Redesigning a nanobody against a ribonuclease P protein

The target was the protein component of ribonuclease P from Leptonema illini, part of the enzyme that trims precursor transfer RNAs. The site combined helices, strands and loops, with hydrophobic side chains lying among many positively charged ones.

Target sequence: MSEYKEHVLTDRREFARLFRTGIRKSTRNVQLIFVPGKPEELRFAVCVSVRFGNSVKRNRLKRIFRAALMPYLLRIQKGWVIAVLPTGKTEGLTSTIVAEQLEDLLRSRGMLGGAHG

Starting nanobody: QVQLVESGGGPVEAGGSLRLSCAASGRTSDIYAMAWFRQAPGKEREFLSVLKRDASSPSIADSVKGRFTMSRDPAKITVYLQMNGLKPEDTAVYYCAAHRFDTDFDLRYPNYYLDWGQGTQVTVSS

A model of the two together, with the target as the first chain:
């Protein structure tokens, strides 16, 4: 959790640029939006649309997506600003399912450090 | 894909009141939070109030607490800023803004808002 917080997107200008100009890629349950960032940094945001239900349901999705991101914090190449968003249907969604789809997205864009390139 | 239109600004005497409106249109079902900001000449945009979709009451900036209140009409996705006890220092362009995601960001910062209205001028005379 503390390592996650070190990667949380806090630069407000980067947020606006990410959502206005970022490249968007999706799987069944995961959308990734990304743009180049500072060379030595990796920054993340988890963003949940209101269409996924009430605050209880949205908070559960935030927890699932954060848990899915944790294994990748040291594996994703530096120099990226990334948003990760639930998409599609969320019934039965788990952090394991999200992590598998997230890995596929990251690998397809060459963002995992050399191992899957 | 959200359009915001402010109205209700204008001249007002010190001590007076105004009620600003912001009507949202387009993909309004995507709106998580709506906020009011203002910008006086030569100053940066100042946060006034934000109301999140699931919140029962707004967060209001300390500088206007007790004088300004924010409310909404959920039927039309319209928010209001009731401004009482107006002072010449309240002279500014007042902006409505919308944020589309449930996130942990501090929504008092204007950079987190991608959808903005054109603004409405409030001028408070002494």
């Amino acid at each position: 959790m503390s390592e996650y917080k070190e990667h949380v997107l806090t630069d407000r200008r980067e947020f606006a640029r990410l959502f206005r100009t970022g490249i968007r890629k999706s799987t069944r349950n995961v959308q990734l939006i990304f743009v180049p960032g500072k060379p030595e940094e990796l920054r993340f945001a988890v963003c949940v649309s209101v269409r996924f239900g009430n605050s209880v349901k949205r908070n559960r999705l935030k927890r699932i997506f954060r848990a899915a991101l944790m294994p990748y914090l040291l594996r994703i190449q530096k120099g990226w600003v990334i948003a990760v968003l639930p998409t599609g249907k969320t019934e039965g969604l788990t952090s394991t399912i999200v992590a598998e789809q997230l890995e596929d997205l990251l690998r397809s864009r060459g963002m995992l450090g050399g191992a899957h390139g | 894909q959200v359009q915001l239109v402010e109205s209700g600004g204008g001249p007002v005497e010190a001590g007076g009141s105004l009620r600003l409106s912001c009507a949202a249109s387009g993909r309004t079902s995507d709106i998580y939070a709506m906020a009011w900001f203002r910008q006086a000449p030569g100053k940066e945009r100042e946060f006034l109030s934000v109301l999140k979709r699931d919140a029962s009451s707004p967060s209001i900036a300390d500088s206007v607490k007790g004088r300004f209140t924010m409310s909404r009409d959920p039927a039309k996705i319209t928010v209001y800023l009731q401004m009482n006890g107006l002072k010449p220092e309240d002279t500014a362009v007042y902006y409505c803004a919308a944020h589309r995601f449930d996130t942990d960001f501090d929504l008092r910062y204007p950079n987190y808002y991608l959808d903005w209205g054109q603004g409405t001028q409030v001028t408070v005379s002494s």

All structures and binding outcomes described here were computed, and none was measured. Residues are numbered sequentially along each chain, without an antibody numbering scheme. Of the binder's three recognition loops, CDR1 and CDR2 initially met target V50, S55 and R58, while CDR3 supplied most of the contacts. Each trial changed the best design so far, called the reference, and was compared with it.

Trial 1. The change Y109G, in CDR3, improved predicted target engagement over the starting design. The tyrosine had rested against target R12, which glycine only grazed. Nearby, binder N111 gained contact with target R13, and binder L114 exchanged target F15 for R20. Removing the ring or loosening the backbone may have let these neighbors settle more favorably. This design became the reference.

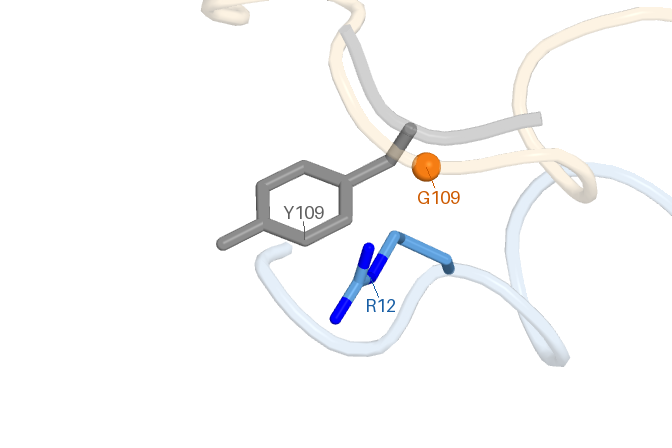
Y109G beside target R12, with the old side chain in gray, the new in orange and target residues in blue. Each close-up shows one of several predicted models, with close polar atoms joined by dashes; only those that persist from model to model count as bonds in the text.

Trial 2. For the binder carrying R53W in CDR2 and N111S in CDR3, predicted association was strongly disfavored. Binder R53 had lain against target V50, whereas tryptophan found no stable partner. Serine kept contact with target R12 and hydrogen-bonded to the backbone of R12 and R13, but no longer packed against R13. The lost CDR2 contact was a plausible cause, though the changes were not separated. Neither was kept.

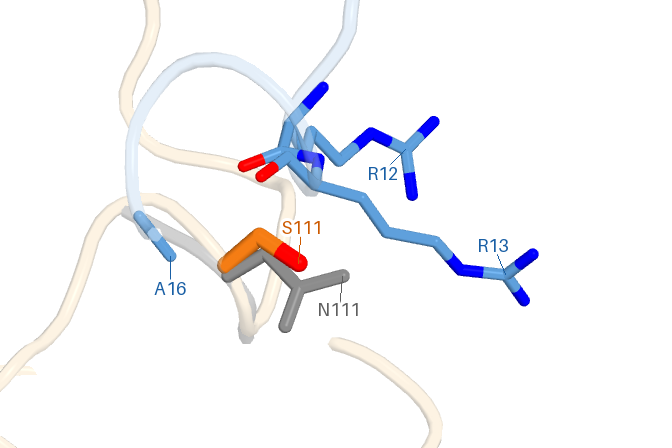
N111S with target R12, R13 and A16.

Trial 3. According to the structural model, H99F and R100L, both in CDR3, decreased binding. Phenylalanine met target F15 as histidine had, and leucine, like the arginine before it, only brushed target S49 and V50. Binder L114 lost its contact with target R20, but otherwise the contacts offered little explanation. The reference stood.

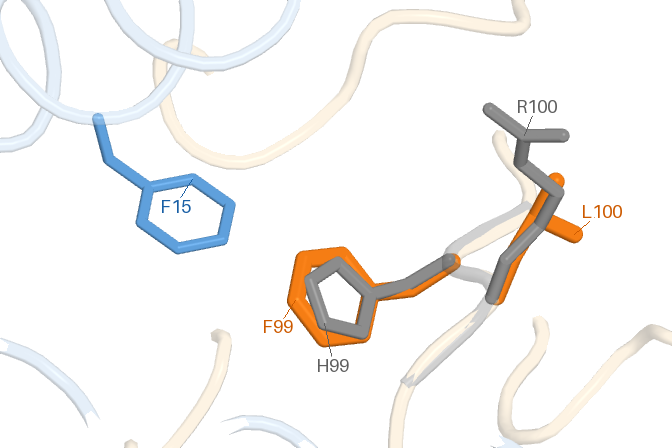
H99F and R100L, shown with target F15.

Trial 4. The CDR3 changes F101I and Y113D severely compromised predicted affinity. Binder F101 had sat against a hydrophobic patch formed by target F19, C47 and L85, while binder Y113 had scarcely reached target R20. The variant could not be placed reliably, so its contacts were unknown. A smaller, branched side chain may have covered the patch poorly, or the new aspartate may have disturbed the loop. Both were discarded.

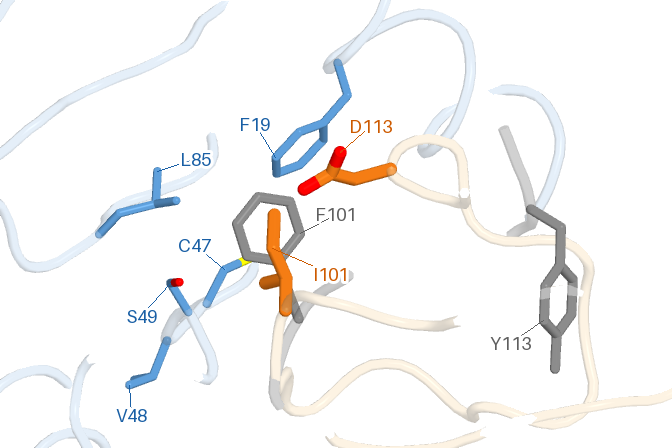
F101I and Y113D with target F19, C47, V48, S49 and L85.

Trial 5. When D54E in CDR2 and Y112L in CDR3 were introduced, the modelled complex was about as tight as the reference. Glutamate preserved the aspartate's contact with target S55 and its salt bridge, a pairing of opposite charges, with target R58. Leucine lay against target R12 and F15, as tyrosine had. Each replacement apparently did its predecessor's job, and the reference was retained.

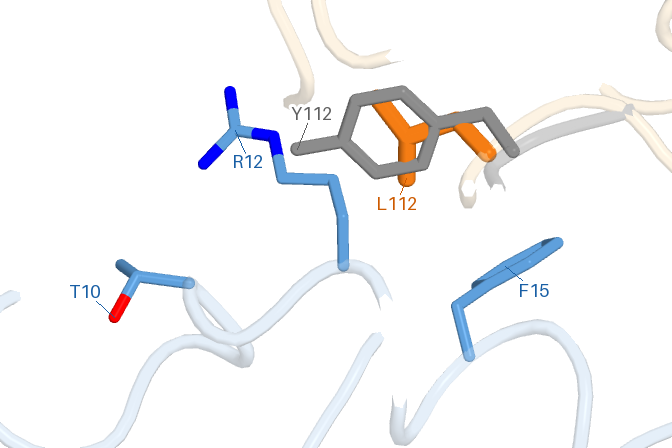
Y112L beside target T10, R12 and F15.

Trial 6. With T103Q and D104L made in CDR3, the binder was expected to bind far worse. Binder T103 had touched target C47, and binder D104 had formed salt bridges with target K62 and R66. No dependable bound arrangement emerged for the variant. Leucine could not pair with those charges, and the longer glutamine may have crowded the target strand, so either could have contributed. The pair was dropped.

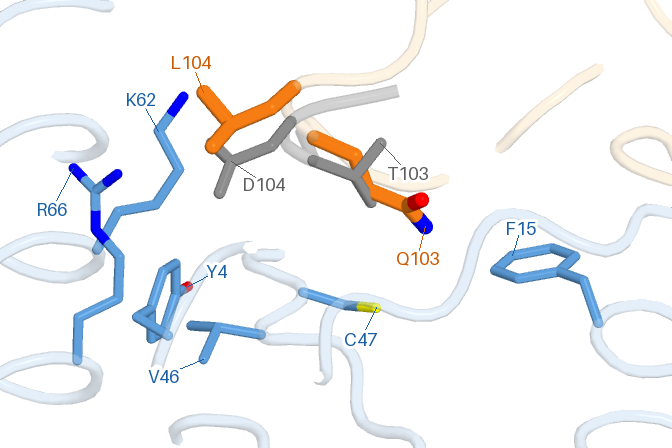
T103Q and D104L with target Y4, F15, V46, C47, K62 and R66.

Trial 7. The effect of S29L in CDR1 and F105V in CDR3 was a large reduction in predicted engagement. Binder position 29 remained at the fringe of target V50. Binder F105 had packed against target F15 and A45, whereas valine only skimmed these and L9, although binder T103 gained a hydrogen bond to the backbone of target V46. Looser packing in this particular loop may have mattered, but an effect of S29L could not be excluded. The reference was unchanged.

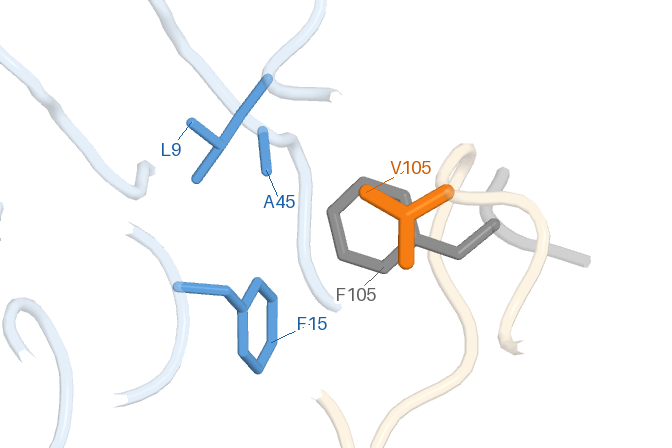
F105V with target L9, F15 and A45.

Trial 8. For the binder carrying F101Y and N111G in CDR3, computed association was favored over the reference. Tyrosine kept the ring's contacts with target F19, C47 and L85 and added S49, a polar neighbor suited to its hydroxyl group. Glycine gave up the asparagine's packing against target R12 and R13, but its backbone hydrogen-bonded to that of target A16, perhaps because it could approach more closely. Either change could have supplied the gain, and both were carried forward.

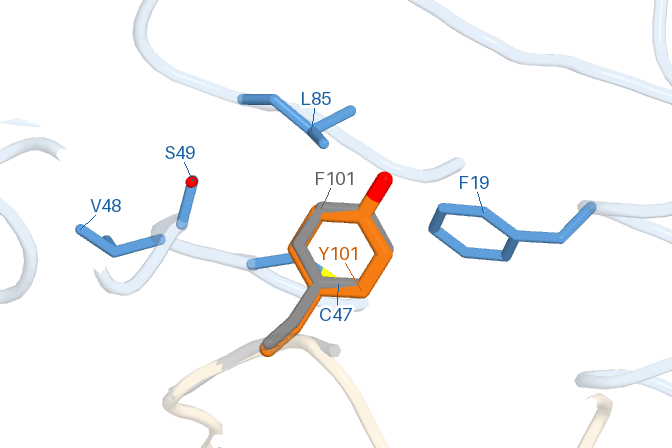
F101Y among target F19, C47, V48, S49 and L85.

Trial 9. In the model, R53W in CDR2 and G111N in CDR3 sharply decreased binding. Restoring asparagine traded the backbone bond with target A16 for the earlier contacts with R12 and R13. Tryptophan removed a positive charge close to target R58, yet again lost target V50 and made no lasting contact of its own. Its presence in two large losses cast suspicion on R53W, though it was never tried alone. Neither change was adopted.

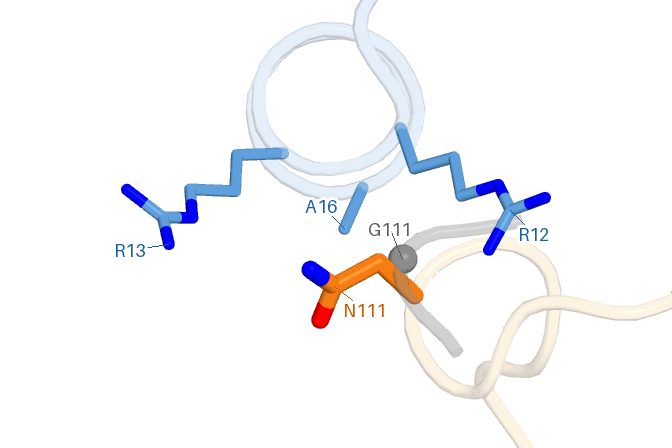
G111N beside target R12, R13 and A16.

Trial 10. The CDR3 changes H99D and T103L greatly compromised predicted affinity. The histidine had leaned on target F15 and the threonine on target C47, and the variant had no trustworthy placement. A charge beside the hydrophobic F15 could have been costly, and leucine, like glutamine earlier, may have been too bulky at binder position 103. Both were set aside.

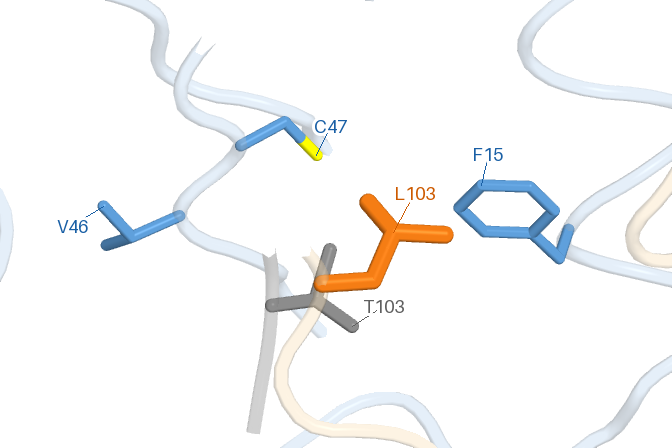
T103L with target F15, V46 and C47.

Trial 11. When F105V and Y112R were introduced in CDR3, the predicted complex was tighter. Arginine kept the tyrosine's contact with target F15, added R12, and hydrogen-bonded to the backbone of target D11 and E14, a role suited to its long chain tipped with hydrogen-bond donors. Valine lost target F15 but held L9 and A45. Binder T103 gained a hydrogen bond to the backbone of target V46, while binder D104 exchanged its salt bridge with target K62 for packing and a hydrogen bond with target Y4. Valine was thus acceptable in this setting, despite trial 7. Both changes entered the reference.

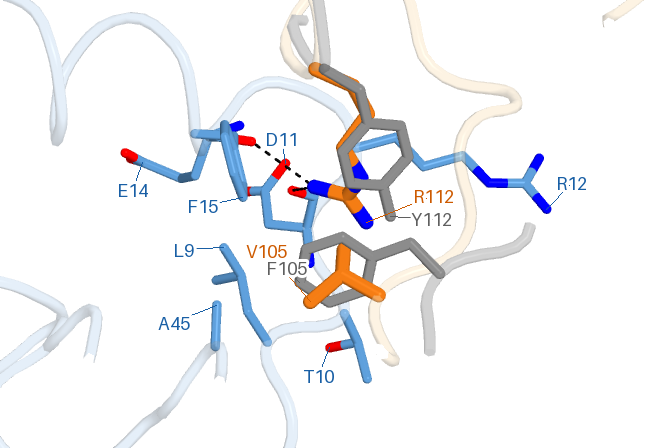
Y112R and F105V with target L9, T10, D11, R12, E14, F15 and A45.

Trial 12. With Y32P in CDR1 and P110R in CDR3, the binder was predicted to bind much worse. Binder Y32 had rested on target V50, and binder P110 had lightly touched target R12. The variant's position was too uncertain to assign contacts. Adding one proline and removing another may have reshaped both loops, besides sacrificing the ring and bringing a positive charge near target R12. The reference stayed.

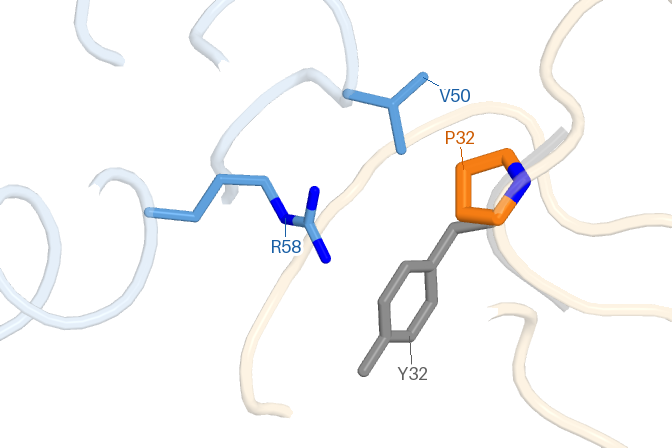
Y32P, laid onto the earlier design's pose, with target V50 and R58.

Trial 13. The single CDR3 change R112T reduced predicted engagement relative to the reference. Threonine still met target F15 and made a backbone hydrogen bond with target R12, but lost the bonds to target D11 and E14. Target R12 also lost its salt bridge with binder D106 and its contact with binder R108, while gaining binder P110. The short side chain probably could not sustain the network around this target loop, and arginine was kept.

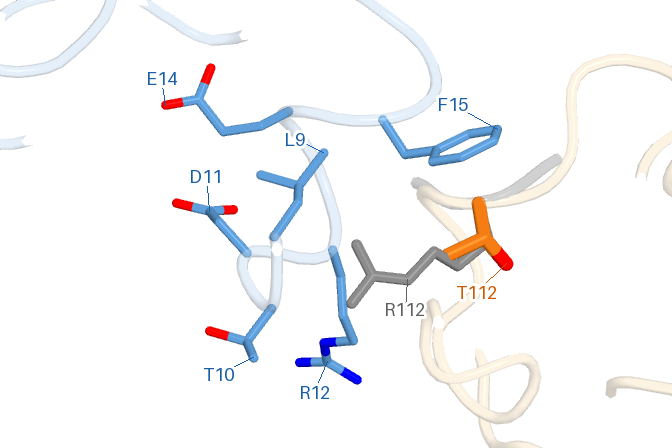
R112T with target L9, T10, D11, R12, E14 and F15.

Trial 14. For the binder carrying D102I and R112V in CDR3, modelled association was heavily disfavored. Isoleucine retained the backbone hydrogen bond with target V48 and packing against V48 and R58, but forfeited the salt bridges to target R58 and K62. Binder D104 regained its bridge to K62. Valine kept only target F15 among the arginine's partners, and binder R108 lost target R12. The loss of polar contacts at both positions probably contributed, and neither change was retained.

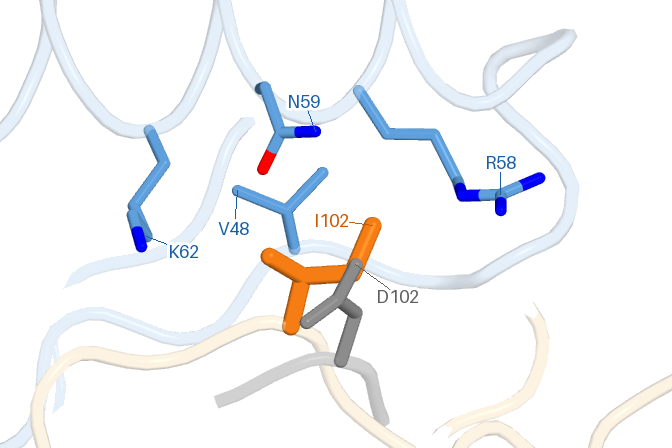
D102I with target V48, R58, N59 and K62.

Trial 15. According to the model, R112Y in CDR3 decreased binding. Tyrosine still lay against target R12 and F15, but hydrogen-bonded to the backbone of target T10 instead of D11 and E14. Binder V105 lost target A45, and binder D106 and R108 lost their hold on target R12. Because this reversed only one change from trial 11, it showed that arginine itself was favored over tyrosine when V105 was present. The reversal was not kept.

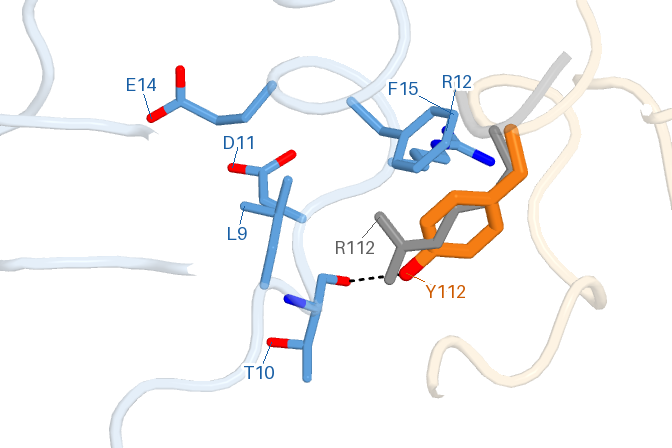
R112Y with target L9, T10, D11, R12, E14 and F15.

The best design overall came from trial 11 and carried F101Y, F105V, Y109G, N111G and Y112R. It was predicted to bind far better than the starting nanobody, with a confidently modelled interface.

Final sequence: QVQLVESGGGPVEAGGSLRLSCAASGRTSDIYAMAWFRQAPGKEREFLSVLKRDASSPSIADSVKGRFTMSRDPAKITVYLQMNGLKPEDTAVYYCAAHRYDTDVDLRGPGRYLDWGQGTQVTVSS

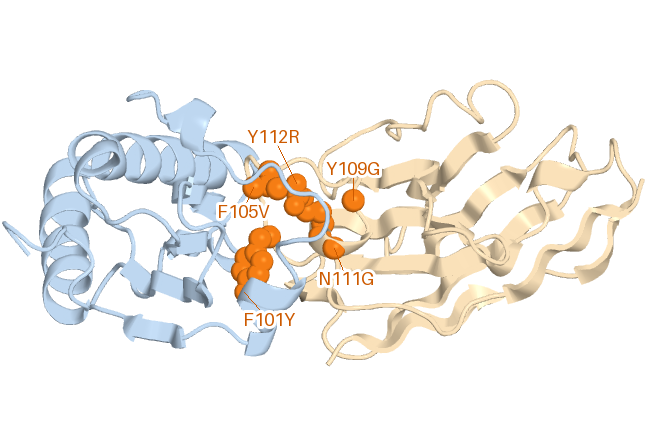
The whole final complex, with the target in pale blue, the binder in pale orange and side chains that differ from the start as orange spheres.

For this target, the predictions favored a CDR3 that combined hydrophobic packing, complementary charge and hydrogen bonds to the target backbone. An aromatic ring at binder position 101 covered target F19, C47 and L85. Acidic binder residues met the target's positive charges: D54 paired with R58, D102 with R58 and K62, and D106 with R12. Arginine at binder position 112 had the clearest support, outperforming threonine and tyrosine, apparently by reaching the backbone of target D11 and E14. Glycine was favored at binder position 109 and, alongside Y101, at 111. A small polar residue at binder position 103, aspartate at 104 and a hydrophobic residue at 105 accompanied these, while binder Y32 and R53 held target V50.

The predictions argued against shortening binder R112. Less certainly, because these changes came in pairs, they also disfavored hydrophobic replacements for binder D102 or D104, loss of the ring at 101, larger residues at 103, replacement of H99, tryptophan at 53 and proline at 32.